# Side-chain replacements in a minibinder against WhiB

The chosen site on the transcriptional regulator WhiB from Actinopolyspora mortivallis mixes aromatic and aliphatic side chains with acidic ones, many of them in loops. A binder has to cover the nonpolar surface while leaving the nearby carboxylates and backbone groups with water or a polar partner.

Target sequence: MDTMSTDWQHRASCRDQDPELFFPVSEVGPGAQQVQRAKAVCASCPVRSECLAYAQSHGLDFGIFGGMTPDERRKSARRARRSTASNGAQSSTARQ

Starting 77-residue minibinder: PAELERRRRAVLERFERLTGSPRVRANLRRLARRSGESVEAAERRLRKEALDRAAHALHAGRPDPMRGLEAYLHAPQ

Structure prediction before any mutation:
């Protein structure tokens, strides 16, 4: 799985979908259903892991890539950085 | 990488045209008030979304990456 290659992109399941599906206005309330529909498309996608790697390597803050919401991707990226630099899990962070 | 840069530049130009409109500016103020952000922070947030839409459009092919965002900004808030 080479993230520098773009051949994975033509195999992505999202190419058959309205791209607006992957950019919900809200992830809560009415938007939660849209998020679940986008995740279902990504769950069946043969290049889901490549799509996620693309989003993280380009620092994408919006949109659903690889079946992950932006918040999920941020949490995953923080965890990965901690694993390579320090093997410590931290629970206390920001207030409110 | 040169293609992503070109797409991002085009999206930014369109975003700047949209947010220069008095109607869209009024909607940005309403959005900012609703979310508890400054207008500048709301604009910065939506600008980043436009850039990320360009990145998605690169592998999704042809659909206009700004269509839904433009409709959202023009809709009454």
């Amino acid at each position: 799985m080479d993230t520098m290659s773009t051949d994975w992109q033509h195999r992505a399941s999202c190419r058959d979908q309205d791209p607006e599906l992957f950019f919900p206005v809200s992830e809560v309330g009415p938007g939660a259903q849209q998020v679940q529909r986008a995740k279902a498309v990504c769950a069946s996608c043969p290049v889901r892991s490549e799509c996620l790697a693309y989003a993280q390597s380009h620092g994408l803050d919006f949109g659903i890539f690889g079946g992950m919401t932006p918040d999920e991707r941020r949490k995953s990226a923080r965890r990965a950085r901690r694993s390579t630099a320090s093997n410590g899990a931290q629970s206390s962070t920001a207030r409110q | 990488p040169a293609e992503l840069e070109r797409r991002r530049r085009a999206v930014l130009e369109r975003f700047e045209r949209l947010t220069g409109s008095p109607r869209v500016r009024a909607n940005l103020r309403r959005l900012a008030r609703r979310s508890g952000e400054s207008v500048e922070a709301a604009e910065r947030r939506l600008r980043k979304e436009a850039l990320d839409r360009a990145a998605h459009a690169l592998h999704a092919g042809r659909p206009d990456p700004m269509r839904g965002l433009e409709a959202y900004l023009h809709a009454p808030q």

All structures were computed, and every statement about binding rests on a prediction rather than a measurement. Each mutant was made from, and compared with, the best design so far, called the incumbent. All replacements were in the binder.

## Helix 3 and the target's aromatic residues

Putting H59L into the binder raised its predicted affinity. The histidine in helix 3 had packed against target W8, Q9 and F65. Leucine exchanged the Q9 contact for Y54 and kept the backbone hydrogen bond to target R15. This aromatic pocket probably suited a nonpolar side chain better than an imidazole, and the mutant became the incumbent.

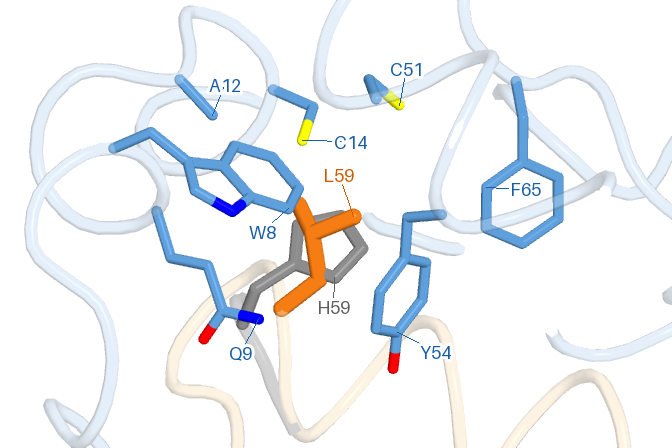
H59L near target W8, Y54 and F65, with the old side chain gray, the new one orange and target residues blue. Only one of the repeated predictions is pictured each time, with dashes for its possible hydrogen bonds; the text follows the consensus of the predictions, so the two can differ.

Together, L4I, R7I and D52F were expected to weaken binding greatly, and gave no reliable model of the complex. In helix 1, binder L4 had touched target H58, while R7 had no stable partner. Binder D52 had hydrogen-bonded to the backbone of target D61 and F62, which a phenylalanine side chain cannot do, although its share of the loss was not isolated.

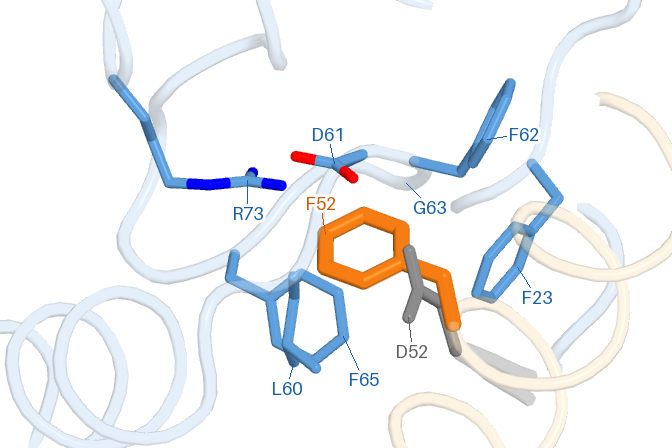
D52F overlaid on the earlier pose, near target L60, D61 and F62.

The K48L mutant was predicted to bind far more weakly than the incumbent, and could not be docked with confidence. The helix 3 lysine had formed a salt bridge with target D61 and a hydrogen bond to the target G59 backbone. Leucine can supply neither, suggesting that the amine was important.

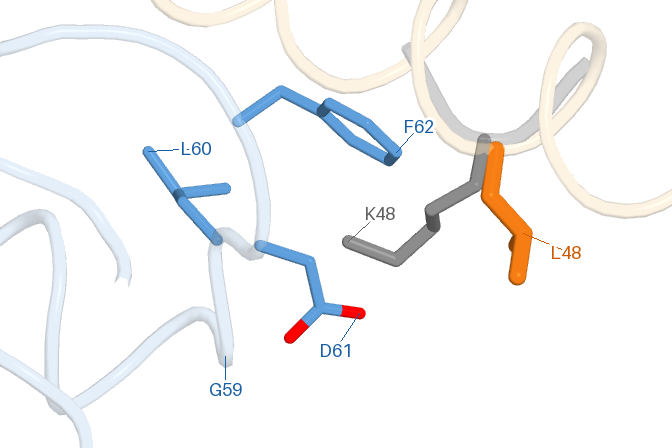
K48L overlaid on the earlier pose, near target G59, D61 and F62.

With A55E, modelled affinity was lower than the incumbent's. Alanine had hydrogen-bonded through its backbone to target Y54 and packed against Y54 and L60. Glutamate also bonded to Y54 and kept that packing, but binder L59 lost contact with target F65. A larger, charged group may have disturbed the adjacent pocket.

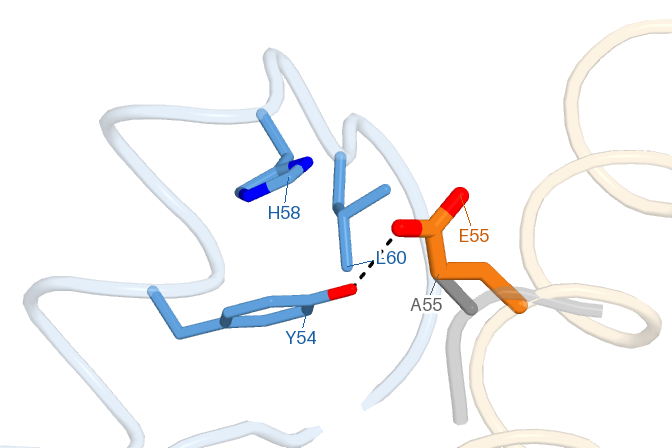
A55E beside target Y54, H58 and L60.

## The surface around target P19 and E20

The G68K mutant lost predicted affinity. In helix 4, lysine gained a salt bridge with target D18 and packed against E20, but the glycine's backbone hydrogen bond to target E20 disappeared. An exposed ion pair apparently did not compensate for that close backbone approach.

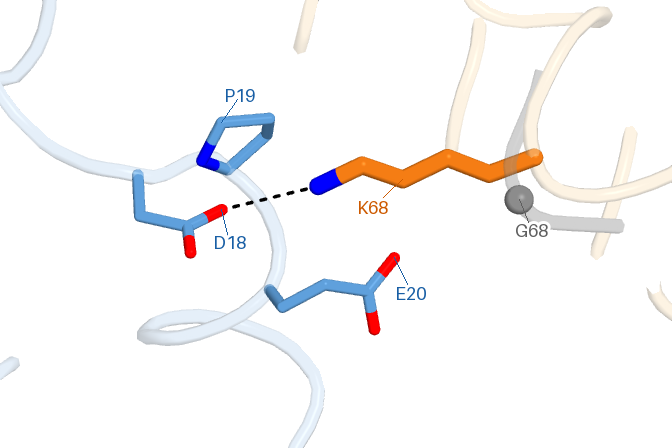
G68K near target D18, P19 and E20, with the old binder overlaid on the new pose.

The H56A mutant was computed to bind less avidly than the incumbent. This helix 3 histidine had packed against target C14, P19, F22, F23 and F65, of which alanine retained only F23 and F65. Packing was plausibly lost without any offsetting gain.

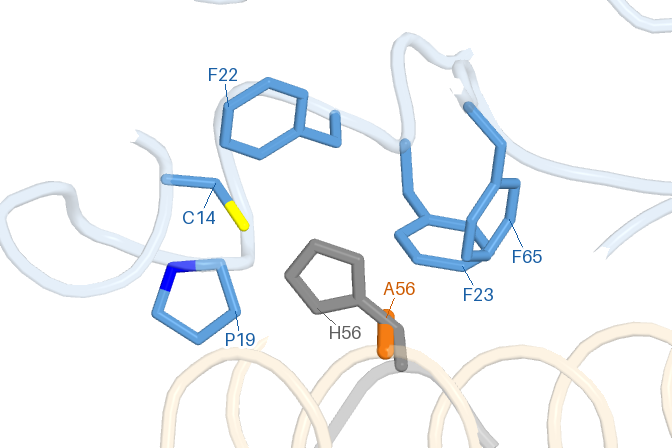
H56A among target C14, P19, F22, F23 and F65.

When E49M, H56G and P65S were introduced together, predicted affinity rose, and this mutant became the incumbent. Methionine kept the glutamate's contact with target F62 and also reached V25, placing a nonpolar chain on nonpolar surface. Serine, in the loop after helix 3, met target E20, where proline had made no lasting contact. Glycine gave up most of the histidine's packing, yet binder R53 and R67 gained hydrogen bonds to target F23 and E20, respectively. The binder may have reseated itself, but no single replacement could be credited.

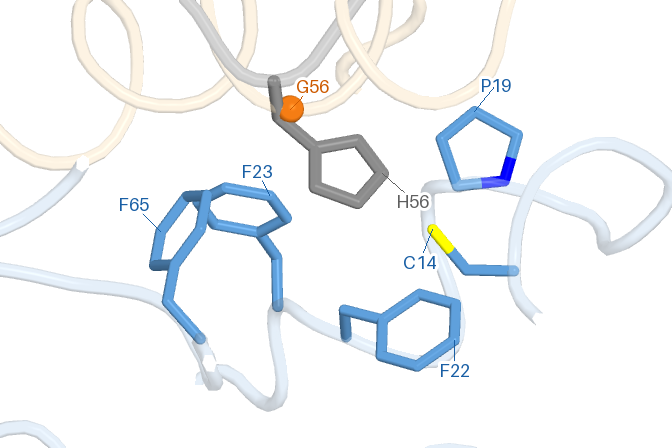
H56G among target C14, P19, F22, F23 and F65.

The combination of A55R, G56T and M66R was expected to weaken binding severely, and no dependable pose emerged. Binder A55 had rested on target L60, G56 had grazed target P19, F23 and F65, and M66 had brushed target E20. Enlarging the two small helix residues may have crowded the interface, though the cause remained unresolved.

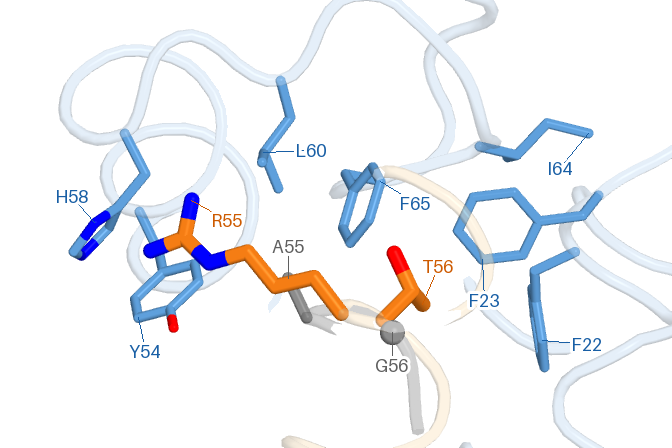
G56T and A55R overlaid on the earlier pose, near target F23, Y54, L60 and F65.

## The end of helix 3 and the following loop

The L58D mutant showed weaker computed binding than the incumbent. Leucine had only skimmed target R15 and Y54, and aspartate only skimmed target Q9. These contacts did not explain the decline, although aspartate's poor helix propensity could have contributed.

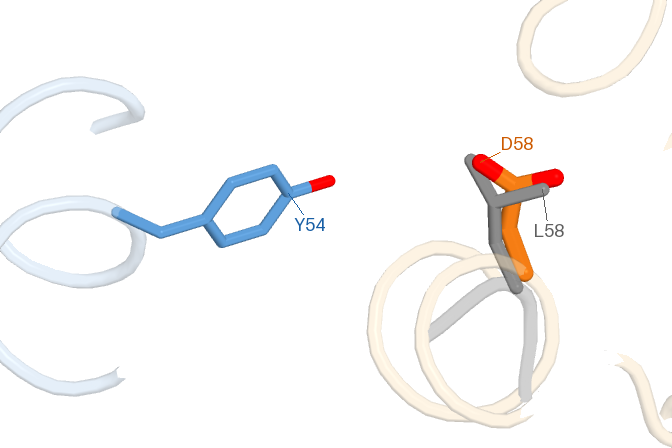
L58D beside target Y54.

Predicted affinity was also lower with A60M. Alanine had lain lightly against target C14, R15 and P19, whereas methionine packed against C14, P19 and F22. However, binder R67 lost its backbone hydrogen bond to target E20, so the added bulk may have shifted neighbouring residues.

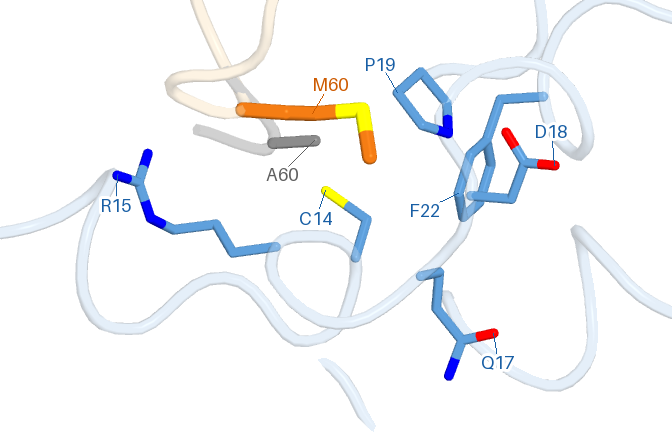
A60M near target C14, R15, P19 and F22.

The G61K mutant lost modelled affinity. The loop glycine had scarcely met target R15; lysine packed against it, bringing positive charges together, and binder L59 lost its backbone hydrogen bond to that arginine. Repulsion or reduced loop flexibility could account for the result.

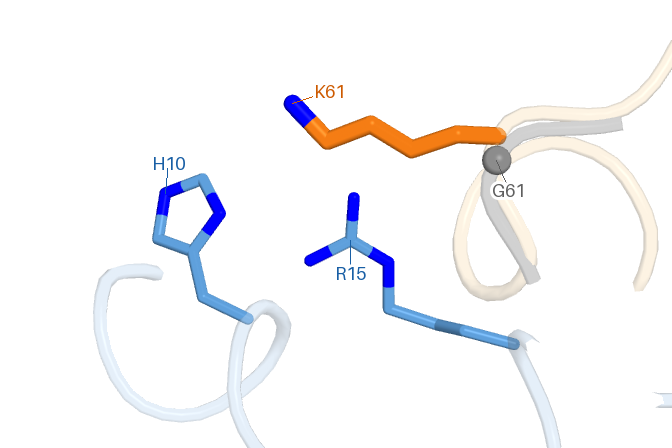
G61K near target H10 and R15.

The A57L mutant was predicted to bind much less avidly than the incumbent. Leucine turned a marginal contact with target P19 into real packing, but backbone hydrogen bonds from binder L59 to target R15 and from binder R67 to target E20 were lost. The larger side chain probably acted as a wedge.

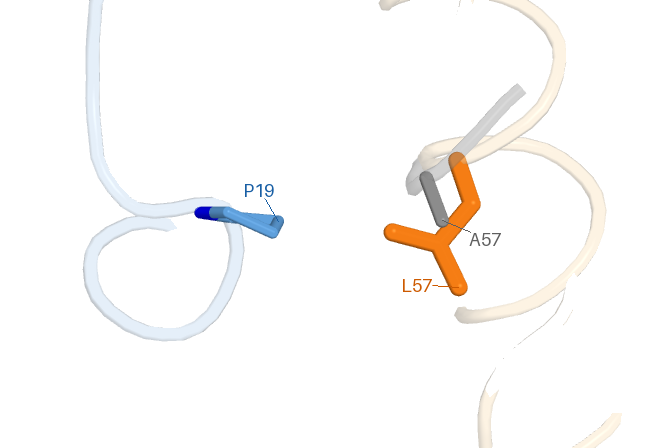
A57L beside target P19.

## Helix 4 and the length of helix 3

Introducing Y72I into helix 4 lowered predicted affinity. Both residues packed against target V25, so the contacts offered no clear explanation. The β-branched isoleucine may have fitted the helix less well or covered less surface.

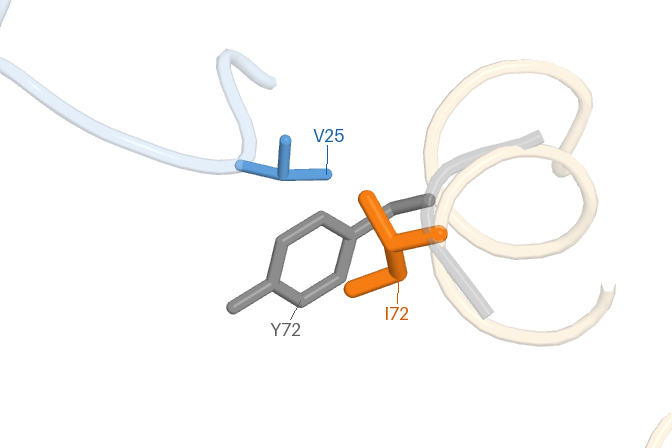
Y72I beside target V25.

Jointly, R53F, A60V and L69F were expected to weaken binding sharply. Phenylalanine at 53 packed against target P19, E20 and F23, but forfeited the arginine's salt bridge to E20 and hydrogen bond to the F23 backbone. Binder V60 packed on target P19 and took up a backbone bond to target R15 as binder L59 lost its own, while position 69 stayed peripheral. Binder R67 also lost its salt bridge to target D18. Leaving these carboxylates unpaired was a plausible cost, though the replacements were not separated.

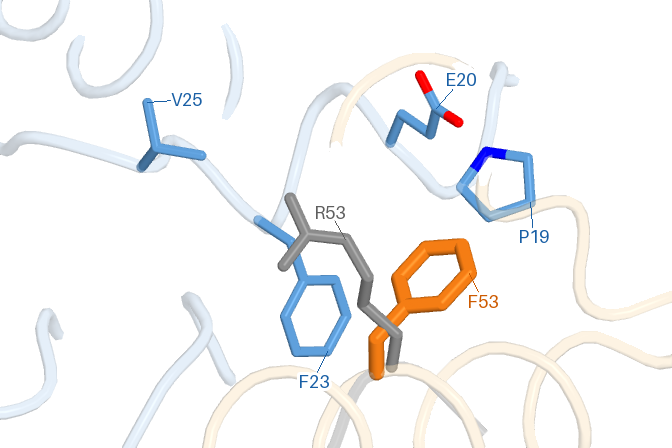
R53F near target P19, E20, F23 and V25.

The L59I mutant showed stronger predicted binding than the incumbent and replaced it. Like leucine in the preceding design, isoleucine packed against target W8, Q9, Y54 and F65 and kept the backbone bond to R15. With the partners unchanged, a better match of shape was a possible explanation.

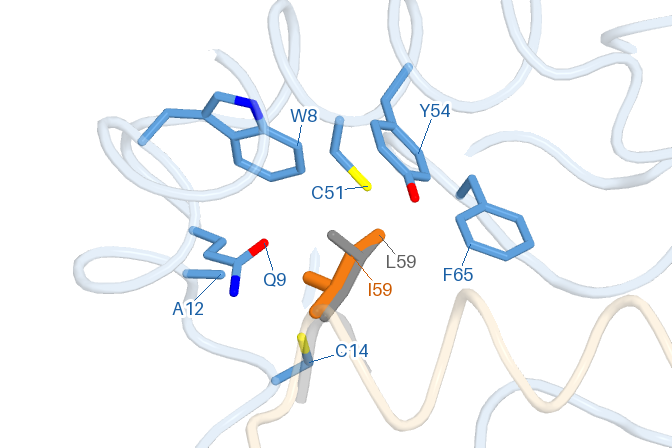
L59I among target W8, Q9, Y54 and F65.

With G36E, D52S and A60L, computed affinity was far below the incumbent's, and the binder had no reliable placement. Binder G36 lay in a loop without persistent target contact, D52 had bonded to the backbone of target D61 and F62, and A60 had packed against target C14. Serine may have been too short for those bonds, or leucine too large for its site.

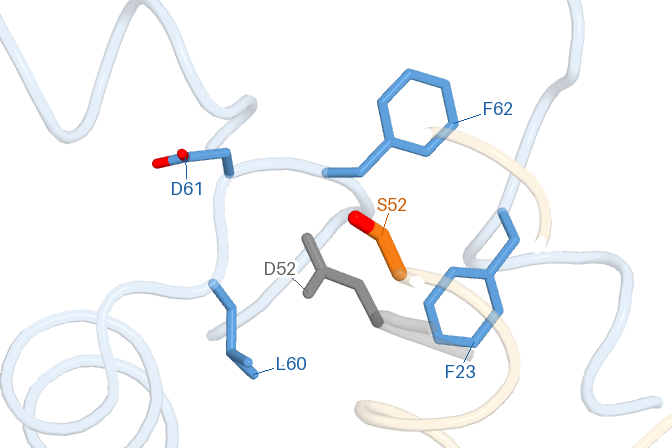
D52S near target F23, L60, D61 and F62.

The mutant carrying A60G, M66Q and R67G lost much of its predicted affinity. Glycine at 67 kept the backbone bond to target E20 but gave up the arginine's packing there and its salt bridge to D18. Binder G60 traded packing on target C14 for a backbone bond to Q9, position 66 remained marginal, and binder I59 lost its bond to target R15. Lost charge pairing and more flexible helices could both have mattered.

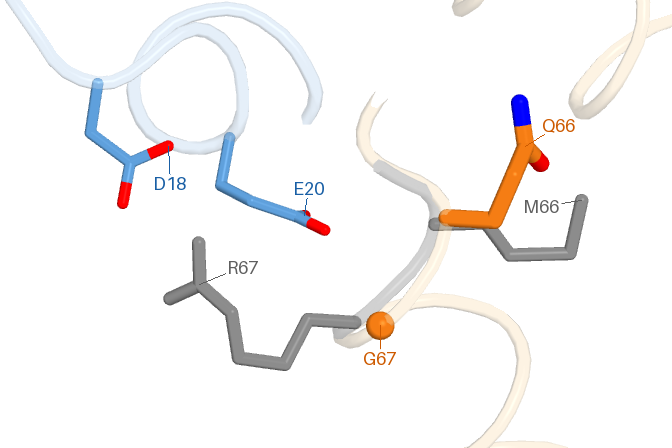
R67G and M66Q near target D18 and E20.

The mutant combining R45K, R53I and R62K was modelled as binding less avidly than the incumbent. Binder K45 retained little of the arginine's contact with target F62. Binder I53 still packed on target F23 but lost the bond to its backbone and the E20 salt bridge, and binder K62 kept target P19 but lost the hydrogen bond to the R15 backbone. Each arginine had apparently offered something its substitute lacked.

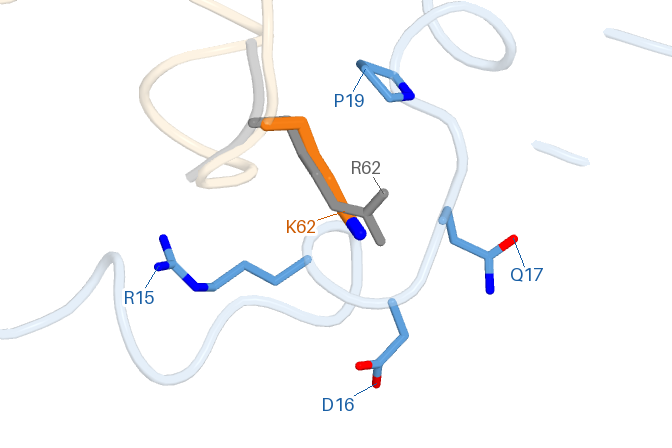
R62K near target R15, D16, Q17 and P19.

When R45K, I59N and L69F were introduced, predicted affinity fell steeply and no trustworthy pose remained. Binder R45 had packed against target F62, I59 had occupied the aromatic pocket, and L69 had only grazed target E20 and V25. A polar amide in that pocket was a likely liability, but the other two replacements had also appeared only in weaker mutants.

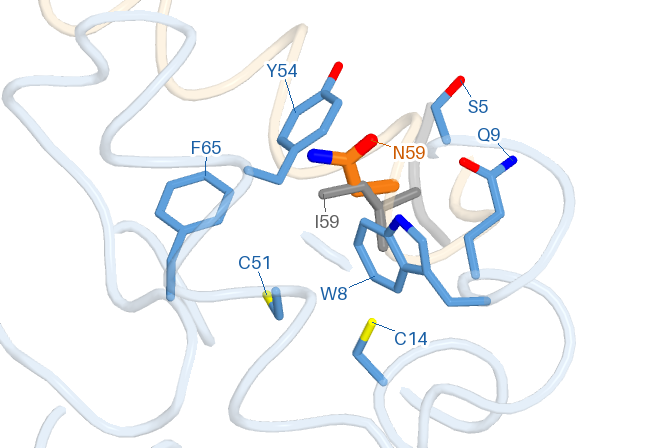
I59N overlaid on the earlier pose, among target W8, Y54 and F65.

## The interface as a whole

The best design carried E49M, H56G, H59I and P65S. Its modelled interface was confident, and it was predicted to bind far better than the starting design.

Final sequence: PAELERRRRAVLERFERLTGSPRVRANLRRLARRSGESVEAAERRLRKMALDRAAGALIAGRPDSMRGLEAYLHAPQ

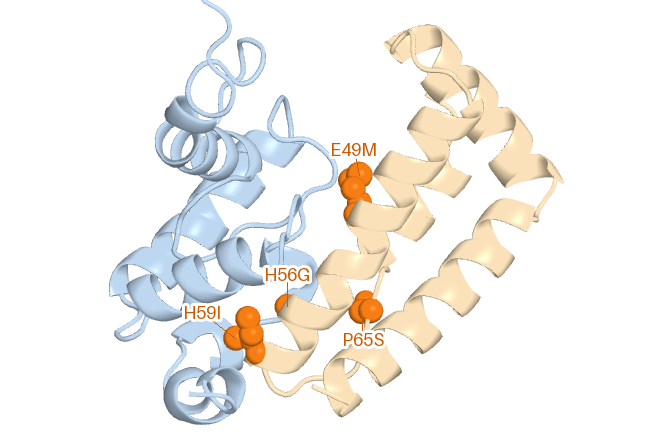
The final complex, with the target pale blue, the binder pale orange and side chains that differ from the start as orange spheres.

The predictions favored a branched aliphatic residue, preferably isoleucine, at binder position 59, against target W8, Y54 and F65. They also favored keeping polar anchors: binder K48 for target D61, binder D52 for the backbone of target D61 and F62, and binder R53 and R67 for target E20 and D18. Of these, only K48 was tested alone. Binder R45 and M49 covered target F62, Y72 covered target V25, and R62 bonded to the target R15 backbone. M49, G56 and S65 were supported only as a set.

Alanine was favored at binder positions 55, 57 and 60, and glycine at 61 and 68. The changes to avoid were added bulk at those positions, positive charge beside target R15, aspartate at binder 58, isoleucine at binder 72, and new packing gained at the expense of hydrogen bonds to target R15 and E20.